Target, a 4a-hydroxytetrahydrobiopterin dehydratase from Pseudomonadota: MAIEKLNQIEVDGWECRKLPPQLTRRFDFGSYSQTRSFLDDLADLSEAIGNYPNLHFAKEFVTVTISAADDGPLQESEVEFATQVNDLAAKYS

Starting antibody Fv: VH: EVQLVQSGAEVKKPGESLKISCKGSGYTDTFYGFGWVRQMPGKGLEWMGIIFIEWDFKRYSPSFQGQVTISADKSITTAYLQWSSLKASDTAMYYCARTDEELDFTLQYWGQGTLVTVSS VL: DIVMTQTPLSSPVTLGQPASISCRSSQSLDLIDIGNLLSWLQQRPGQPPRLLIYKASNRFSGVPDRFSGSGAGTDFTLKISRVEAEDVGVYYCMQNIQIPLTFGGGTKVEIK

Here is the predicted structure of the unmutated complex.
Amino acid sequence: MAIEKLNQIEVDGWECRKLPPQLTRRFDFGSYSQTRSFLDDLADLSEAIGNYPNLHFAKEFVTVTISAADDGPLQESEVEFATQVNDLAAKYS
Amino acid sequence: EVQLVQSGAEVKKPGESLKISCKGSGYTDTFYGFGWVRQMPGKGLEWMGIIFIEWDFKRYSPSFQGQVTISADKSITTAYLQWSSLKASDTAMYYCARTDEELDFTLQYWGQGTLVTVSS
Amino acid sequence: DIVMTQTPLSSPVTLGQPASISCRSSQSLDLIDIGNLLSWLQQRPGQPPRLLIYKASNRFSGVPDRFSGSGAGTDFTLKISRVEAEDVGVYYCMQNIQIPLTFGGGTKVEIK
């Protein structure tokens, strides 16, 4: 195989999956209002980055799943996106 | 006691518009979504999309994006599926289905279906 | 999109005997902290689909205990311990871990 630059991906709180390559994490919030605000912030971030994660949500939680384009290998940009999502969620904890 | 009642069967010609409805009742005034599922004659089930009335949040299956419009009227707890120009290939049974408050996109409650027949 | 593959396509069963239906997904359906987001639906002839099992193994309200679901990850099974005449119909698995939601091709259960 060619260069193995991301053979061990670790982002605080995120599970890294391999088939297809994905990062997933659940975020819990104290209220519906916080959950909605997080979703709005995440929508803005997703638009800015051009990466639209899969979302699973209810009144007080959101599970975010980040993939690379066309289910390709995860790259630095997806790792950075996950880190930025952590920062967004921290605003409401 | 949750009930989903869909509008009646439709017989249409190609090129005509159509809007069918799904009215929910017996609800708990909580967060939930209405999904639409197509079943072509003699075929399986195809998920078309979903709308969460409280949030005006909707998502389409890529196969149906741009082909239909999903909408809702919160004041009467009704979801809609709409075509601007029907094709013969749109002949199918259309089901609405509702998730529960606990979001996992499980389609827990199903309407009786609306048969749409498009023929010249 | 997650591909859902059901086997068999047809399951003729003697009344009172068990039936077993397999569903395989192209990706894991195990969502962190929630479980396996796999549902089983029943569609009797001329009727709308009806939820039987959610989260792989939980029976929905009003579903007889002869229906059971099992499995995890990518491999799931629906079992009917003793098939009754009213169990005739088509059974679908469905994943709800990601959009678009996708269904298996269906398994027709019939009395032989």
């Amino acid at each position: 195989m060619a260069i193995e630059k991301l053979n061990q991906i670790e982002v605080d709180g995120w599970e890294c999956r391999k088939l297809p390559p994905q990062l997933t994490r659940r975020f819990d919030f104290g209220s519906y209002s916080q959950t909605r605000s997080f979703l709005d912030d995440l929508a803005d971030l997703s638009e800015a980055i051009g990466n639209y994660p899969n979302l699973h949500f209810a009144k007080e939680f959101v599970t975010v799943t980040i993939s690379a384009a066309d289910d390709g290998p995860l790259q630095e940009s997806e790792v950075e996106f996950a880190t930025q999502v952590n920062d967004l969620a921290a605003k409401y904890s | 006691e949750v009930q989903l009642v869909q509008s009646g069967a439709e017989v249409k010609k190609p090129g005509e518009s159509l809007k069918i409805s799904c009215k929910g009742s017996g609800y708990t005034d909580t967060f939930y979504g209405f999904g639409w599922v197509r079943q072509m004659p003699g075929k399986g089930l195809e998920w078309m999309g979903i709308i969460f009335i409280e949030w005006d949040f909707k998502r389409y299956s890529p196969s149906f994006q741009g082909q239909v419009t999903i909408s809702a009227d919160k004041s009467i707890t009704t979801a809609y599926l709409q075509w601007s120009s029907l094709k013969a290939s749109d002949t199918a049974m259309y089901y609405c289905a509702r998730t529960d408050e606990e979001l996992d996109f499980t389609l827990q409650y199903w309407g009786q279906g609306t048969l749409v027949t498009v023929s010249s | 999109d997650i591909v859902m593959t059901q086997t068999p396509l047809s399951s003729p069963v003697t009344l009172g005997q068990p039936a077993s239906i397999s569903c395989r997904s192209s990706q894991s359906l195990d969502l962190i902290d929630i479980g396996n987001l796999l549902s089983w639906l029943q569609q009797r002839p001329g009727q709308p689909p009806r939820l039987l099992i959610y989260k792989a193994s939980n029976r929905f309200s009003g579903v007889p205990d002869r229906f059971s679901g099992s499995g995890a990850g990518t491999d799931f099974t629906l079992k009917i311990s003793r098939v009754e005449a009213e169990d005739v119909g088509v059974y679908y698995c469905m994943q709800n871990i990601q959009i678009p939601l996708t269904f298996g091709g269906g398994t027709k259960v019939e009395i032989k």

The site spanned a helix and several strands of the target. The helix carried Tyr32, Thr35, Arg36 and Leu39, while the strands supplied the stretch from Asn54 to Ala58, along with Arg17, Arg26, Phe61 and Thr63. Leu19, Pro20 and Lys59 lay in loops.

All structures and the effects of each swap were computed, not measured. Each mutant was made from and compared with the baseline, the best design up to that point. Binder residues are marked VH or VL, and numbering is sequential along each chain.

## Mutant 1: VH F31V

VH Phe31, in CDR-H1, rested against target Phe57, Ala58 and Lys59. The F31V variant, set against the baseline, was predicted to be an equivalent binder. Valine made no lasting contact with the target, which suggested that the ring's contacts added little in this setting.

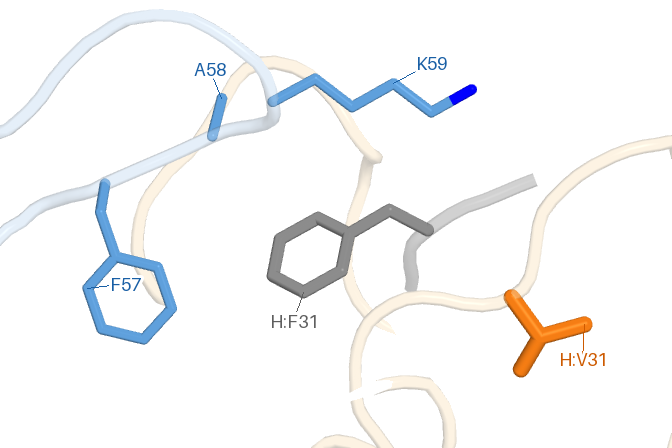
VH F31V, with the old side chain in gray, the new one in orange, and target Phe57, Ala58 and Lys59 in blue. Throughout, dashed lines are the polar contacts of just the one model drawn; a bond that most other predictions lack is treated as absent in the text.

## Mutant 2: VH F57N

VH Phe57, in CDR-H2, lay against the target's own Phe57. In silico, F57N lowered affinity sharply. The mutant could not be placed reliably on the target, so its contacts were unknown. A small polar amide was probably a poor substitute in a hydrophobic contact between two rings.

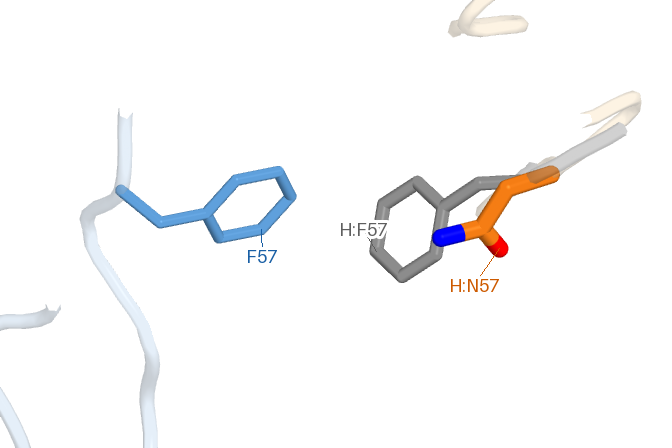
VH F57N, overlaid on the baseline pose, beside target Phe57.

## Mutant 3: VH F57S

Serine replaced the same VH ring, the partner of target Phe57. With F57S, modelled binding weakened. Again no dependable pose emerged. Both polar swaps pointed to a need for hydrophobic bulk here, though neither showed why serine cost less than asparagine.

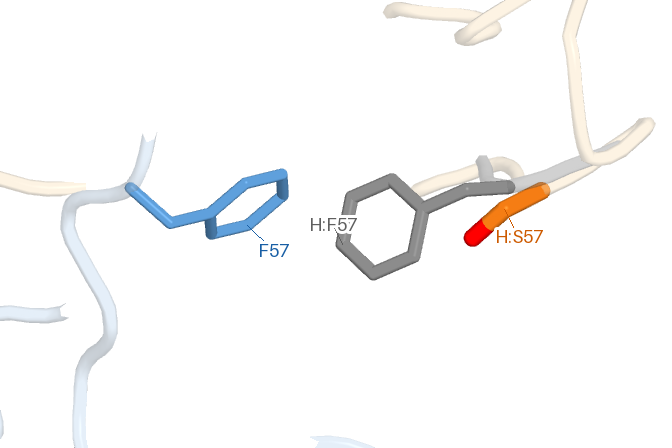
VH F57S, overlaid on the baseline pose, beside target Phe57.

## Mutant 4: VH L103D

VH Leu103, in CDR-H3, also leaned on target Phe57. Predicted binding with L103D held. Aspartate only grazed target His56. Since a charged group could replace the leucine at no evident cost, this contact with target Phe57 appeared dispensable.

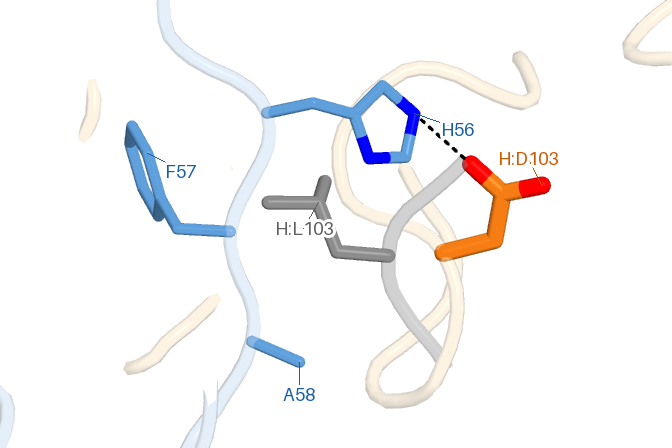
VH L103D near target His56, Phe57 and Ala58.

## Mutant 5: VL D30E

VL Asp30, in CDR-L1, made a backbone hydrogen bond to target Arg17. The D30E variant was computed to bind about as well as the baseline. Glutamate only brushed that arginine, and the hydrogen bond was gone. Either the bond mattered little or keeping a negative charge nearby was enough.

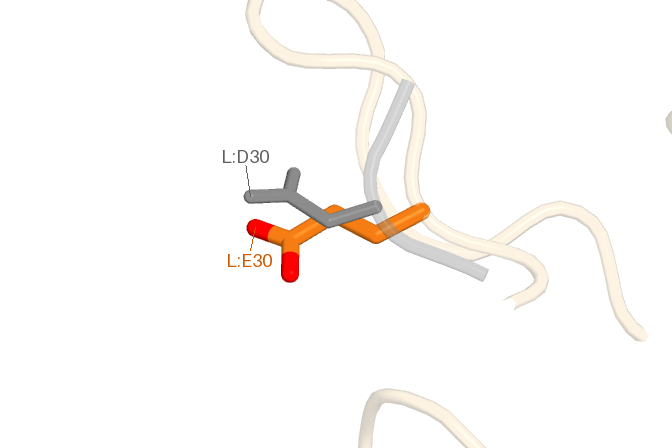
VL D30E, with no target residue close enough to be drawn.

## Mutant 6: VL S28Q

VL Ser28, in CDR-L1, had only a glancing contact with target Arg17. In silico, S28Q left affinity essentially unaltered. The longer glutamine reached target Leu19 as well as Arg17, but touched both lightly, as might be expected at the rim of an interface.

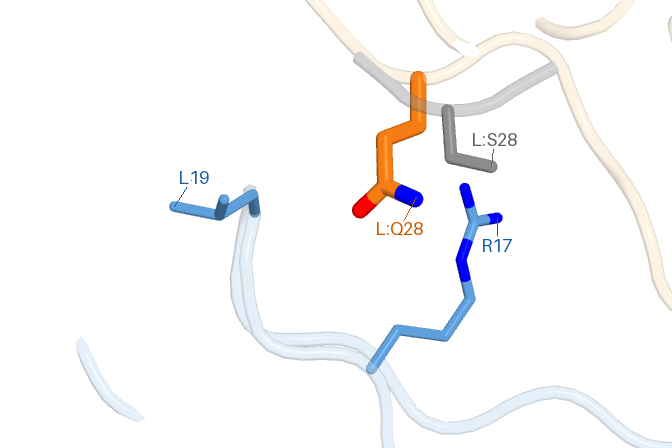
VL S28Q near target Arg17 and Leu19.

## Mutant 7: VL D33L

VL Asp33, in CDR-L1, sat against target Arg26. With D33L, predicted binding weakened greatly, and the complex had no reliable pose. Leucine is branched like aspartate but uncharged, so the likely cause was the loss of a negative partner for the arginine.

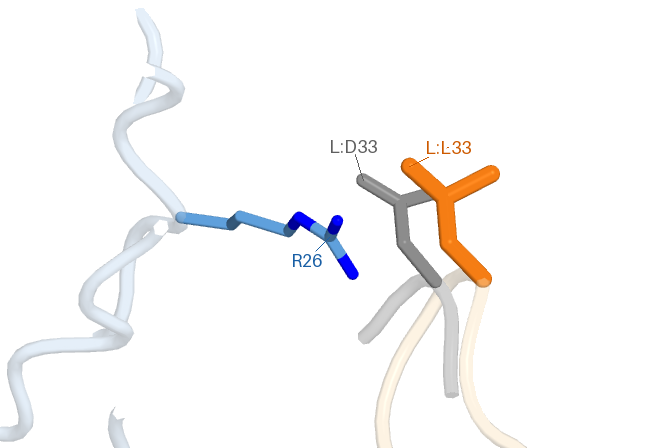
VL D33L, overlaid on the baseline pose, beside target Arg26.

## Mutant 8: VH W55A

VH Trp55, in CDR-H2, hydrogen-bonded to target Tyr32 and nestled among target Tyr32, Arg36, Leu39 and Phe57. Modelled binding with W55A worsened severely. No trustworthy pose remained. The indole had spanned the target's helix and a strand, a gap that alanine's methyl group presumably could not fill.

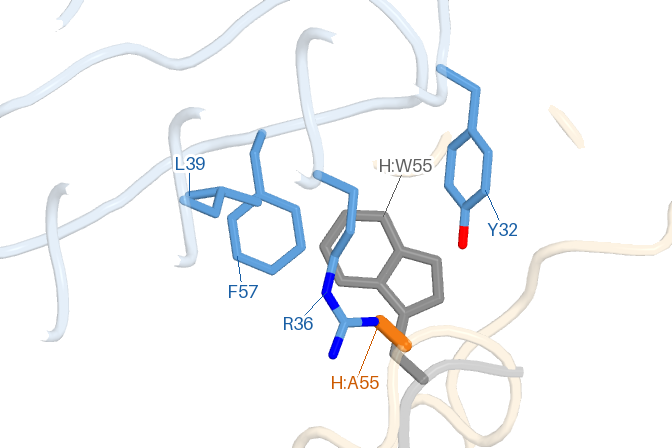
VH W55A, overlaid on the baseline pose, with target Tyr32, Arg36, Leu39 and Phe57.

## Mutant 9: VL N96S

VL Asn96, in CDR-L3, formed a backbone hydrogen bond to target His56. Set against the baseline, the N96S variant was an equivalent binder in the prediction. Serine kept the bond, as a main-chain interaction can survive a change of side chain. VH Phe105 also gained contact with target Phe57, without apparent benefit.

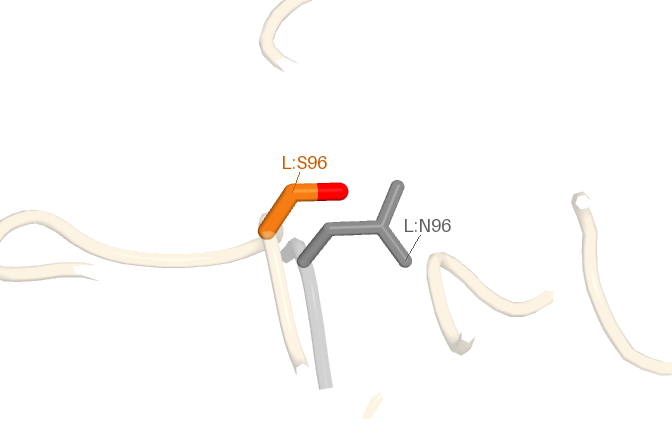
VL N96S, with no target residue near enough to be shown.

## Mutant 10: VH W55E

Glutamate replaced VH Trp55, the indole that touched target Tyr32, Arg36, Leu39 and Phe57. In silico, W55E lowered affinity steeply, and the binder's placement became uncertain. Glutamate could in principle pair with target Arg36, but any such attraction seemed too small to offset the lost nonpolar surface.

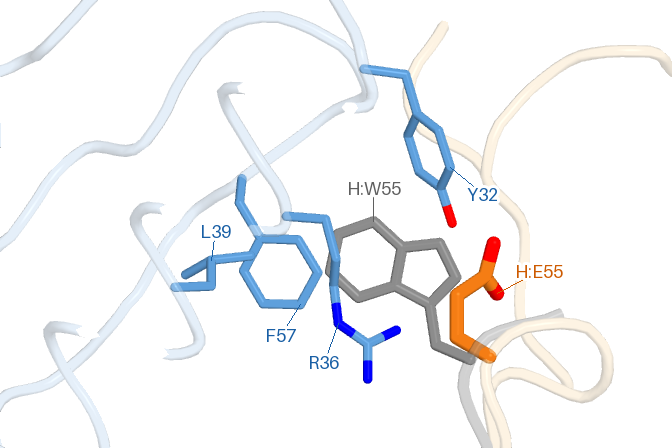
VH W55E, overlaid on the baseline pose, with target Tyr32, Arg36, Leu39 and Phe57.

## Mutant 11: VH L103Y

Tyrosine took the place of VH Leu103, which had rested on target Phe57. With L103Y, computed binding held steady. The new ring settled against target Phe61 instead. With leucine, aspartate and tyrosine faring alike, the position looked tolerant of both size and charge.

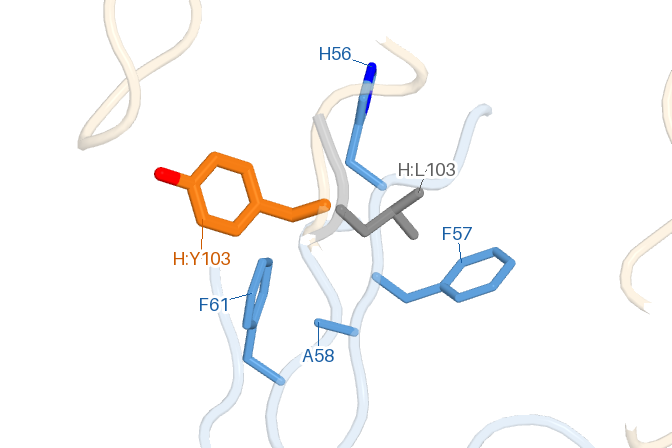
VH L103Y among target His56, Phe57, Ala58 and Phe61.

## Mutant 12: VL N96D

VL Asn96, with its backbone hydrogen bond to target His56, was swapped for its acidic counterpart. Predicted binding with N96D improved, and this mutant became the baseline. Aspartate made the same bond, so the contacts did not explain the gain. Because neutral serine had made no difference, an electrostatic effect was one possibility.

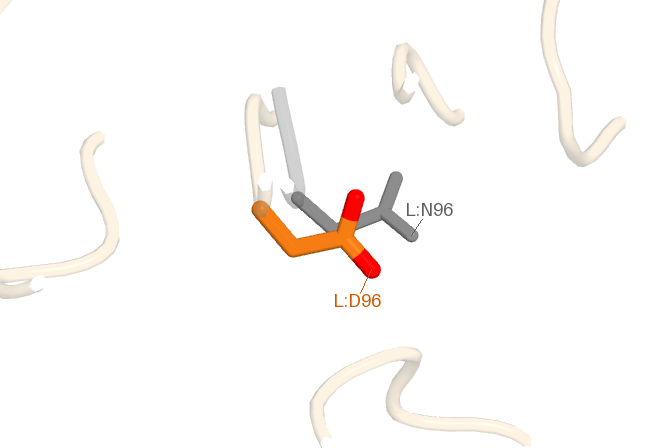
VL N96D, with no target residue close enough to be drawn.

## Mutant 13: VH D104P

VH Asp104, in CDR-H3, lay against target His56 and Phe57 and hydrogen-bonded to the latter's backbone. The D104P variant, set against the baseline, was predicted to be a much stronger binder, and the swap was carried forward with VL N96D.

Proline rested on target Ala58, and contacts shifted across the interface. VH Trp55 gained contact with target Thr35, VH Phe57 with target Arg36, and VH Glu101 with target Lys59. The backbone hydrogen bonds from VL Asp96 to target His56 and from VL Ile99 to target Asn54 were lost. Proline restricts the backbone and may have held CDR-H3 in a better-fitting shape. It may also have spared the cost of burying a charge beside an aromatic ring.

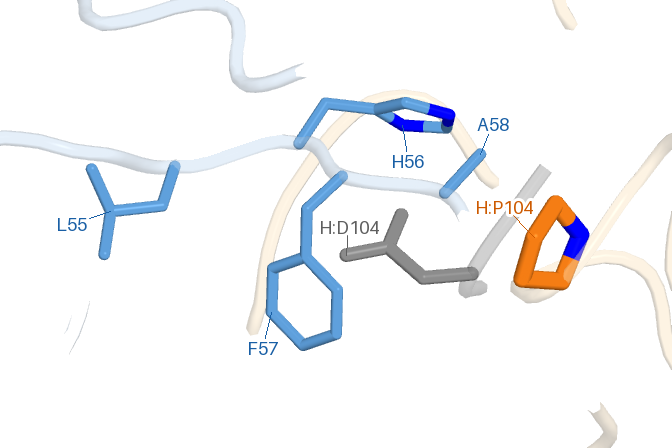
VH D104P alongside target Leu55, His56, Phe57 and Ala58.

## Mutant 14: VL I99L

In the new baseline, VL Ile99 of CDR-L3 only skimmed target Asn54 and Leu55. In silico, I99L raised affinity, and it joined VL N96D and VH D104P in the baseline. Leucine touched the same residues just as lightly, leaving the gain unexplained by contacts. Moving the branch point away from the backbone may have eased the fit of the loop.

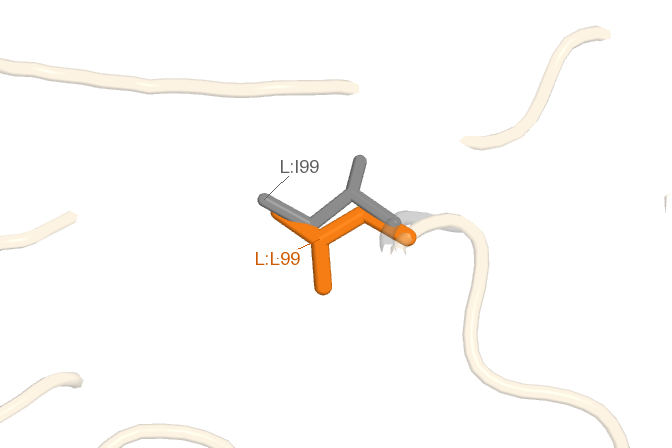
VL I99L, with no target residue near enough to be shown.

## Mutant 15: VH W55V

VH Trp55 now contacted target Tyr32, Thr35, Arg36, Leu39 and Phe57, with a hydrogen bond to the tyrosine and a backbone hydrogen bond to the arginine. With W55V, modelled binding weakened. Valine retained only the packing against target Tyr32 and the backbone bond. It apparently supplied part of the hydrophobic surface but lacked the indole's reach. The loss was milder than with alanine or glutamate, although those were tested on an earlier baseline.

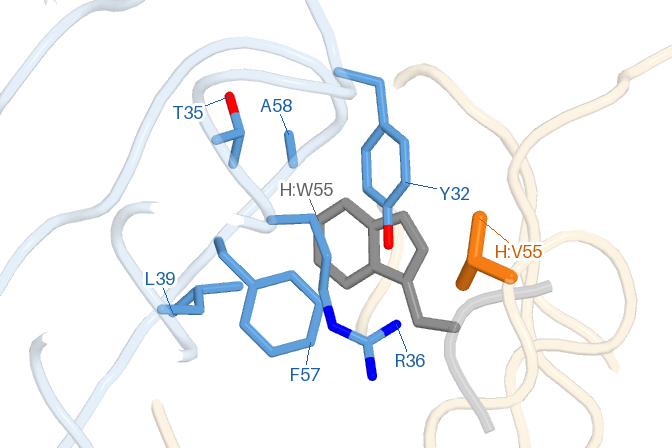
VH W55V with target Tyr32, Thr35, Arg36, Leu39, Phe57 and Ala58.

## Mutant 16: VL D33E

In this baseline, VL Asp33 lay against target Arg26 and formed a salt bridge with it. Computed binding with D33E held, and the baseline stayed as it was. Glutamate preserved both interactions, though VH Phe31 lost contact with target Tyr32 and VH Trp55 lost its backbone bond to target Arg36. Taken with the leucine mutant, this suggested that charge mattered more here than length.

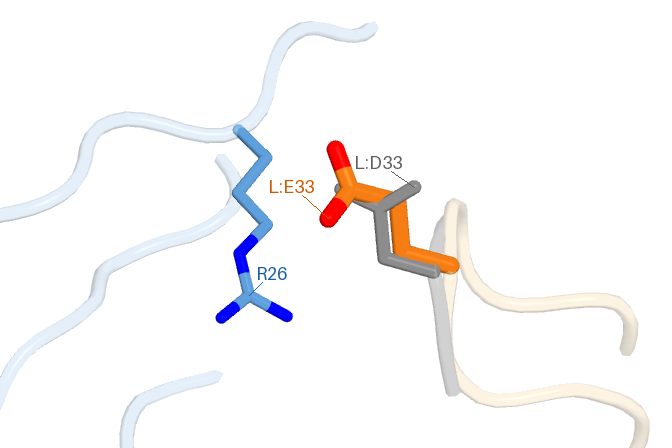
VL D33E beside target Arg26.

## Mutant 17: VH F52H

VH Phe52, in CDR-H2, was another ring in contact with target Phe57. The F52H variant was predicted to be a weaker binder than the baseline. Histidine kept no consistent contact with the target. Although aromatic, it is smaller and more polar, and probably suited this hydrophobic cluster less well.

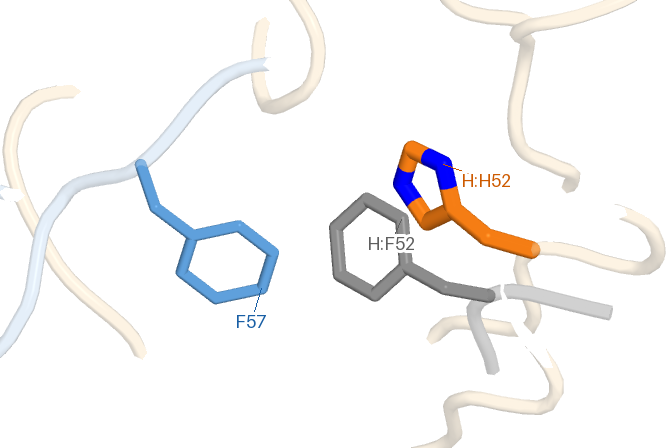
VH F52H beside target Phe57.

## Mutant 18: VL L99T

VL Leu99 lightly touched target Asn54 and Leu55. In silico, L99T lowered affinity by a wide margin. Threonine made no stable target contact, and the salt bridge between VL Asp33 and target Arg26 disappeared. The order of leucine, then isoleucine, then threonine suggested that a hydrophobic side chain of the right shape helped position the VL loops.

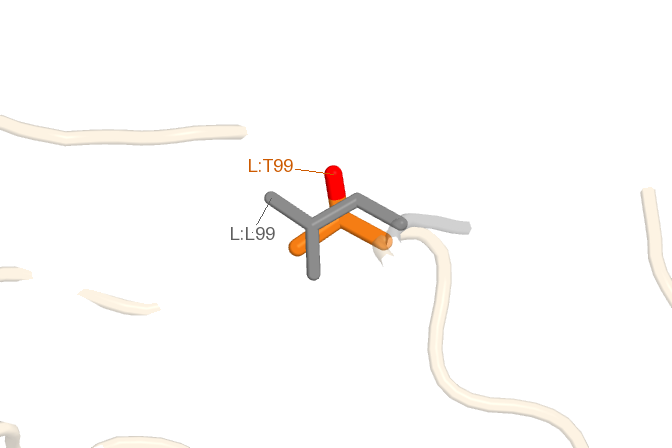
VL L99T, with no target residue close enough to be drawn.

## The best design and what the target favored

The best design combined VH D104P with VL N96D/I99L and was predicted to bind far better than the start, with a confidently modelled interface.

Its sequence: VH: EVQLVQSGAEVKKPGESLKISCKGSGYTDTFYGFGWVRQMPGKGLEWMGIIFIEWDFKRYSPSFQGQVTISADKSITTAYLQWSSLKASDTAMYYCARTDEELPFTLQYWGQGTLVTVSS VL: DIVMTQTPLSSPVTLGQPASISCRSSQSLDLIDIGNLLSWLQQRPGQPPRLLIYKASNRFSGVPDRFSGSGAGTDFTLKISRVEAEDVGVYYCMQDIQLPLTFGGGTKVEIK

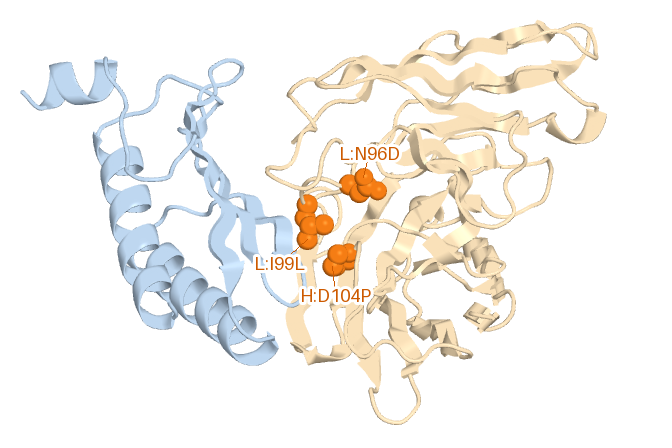
The final complex, with the target in pale blue, the binder in pale orange, and the side chains from VH D104P and VL N96D/I99L as orange spheres.

The predictions favored a cluster of large aromatic side chains in CDR-H2, with VH Phe52 and VH Phe57 against target Phe57, and VH Trp55 reaching from that ring to the helix. They also favored an acid of either length at VL 33, facing target Arg26. The largest gain came from proline at VH 104, beside target Ala58. Aspartate at VL 96 and leucine at VL 99 were preferred too, for reasons their direct contacts did not reveal.

VH 31, VH 103, VL 28 and VL 30 tolerated the swaps tried but gained nothing from them. The predictions argued against smaller or more polar replacements for those CDR-H2 rings, against trading the acid at VL 33 for a hydrophobic residue, and against a small polar side chain at VL 99.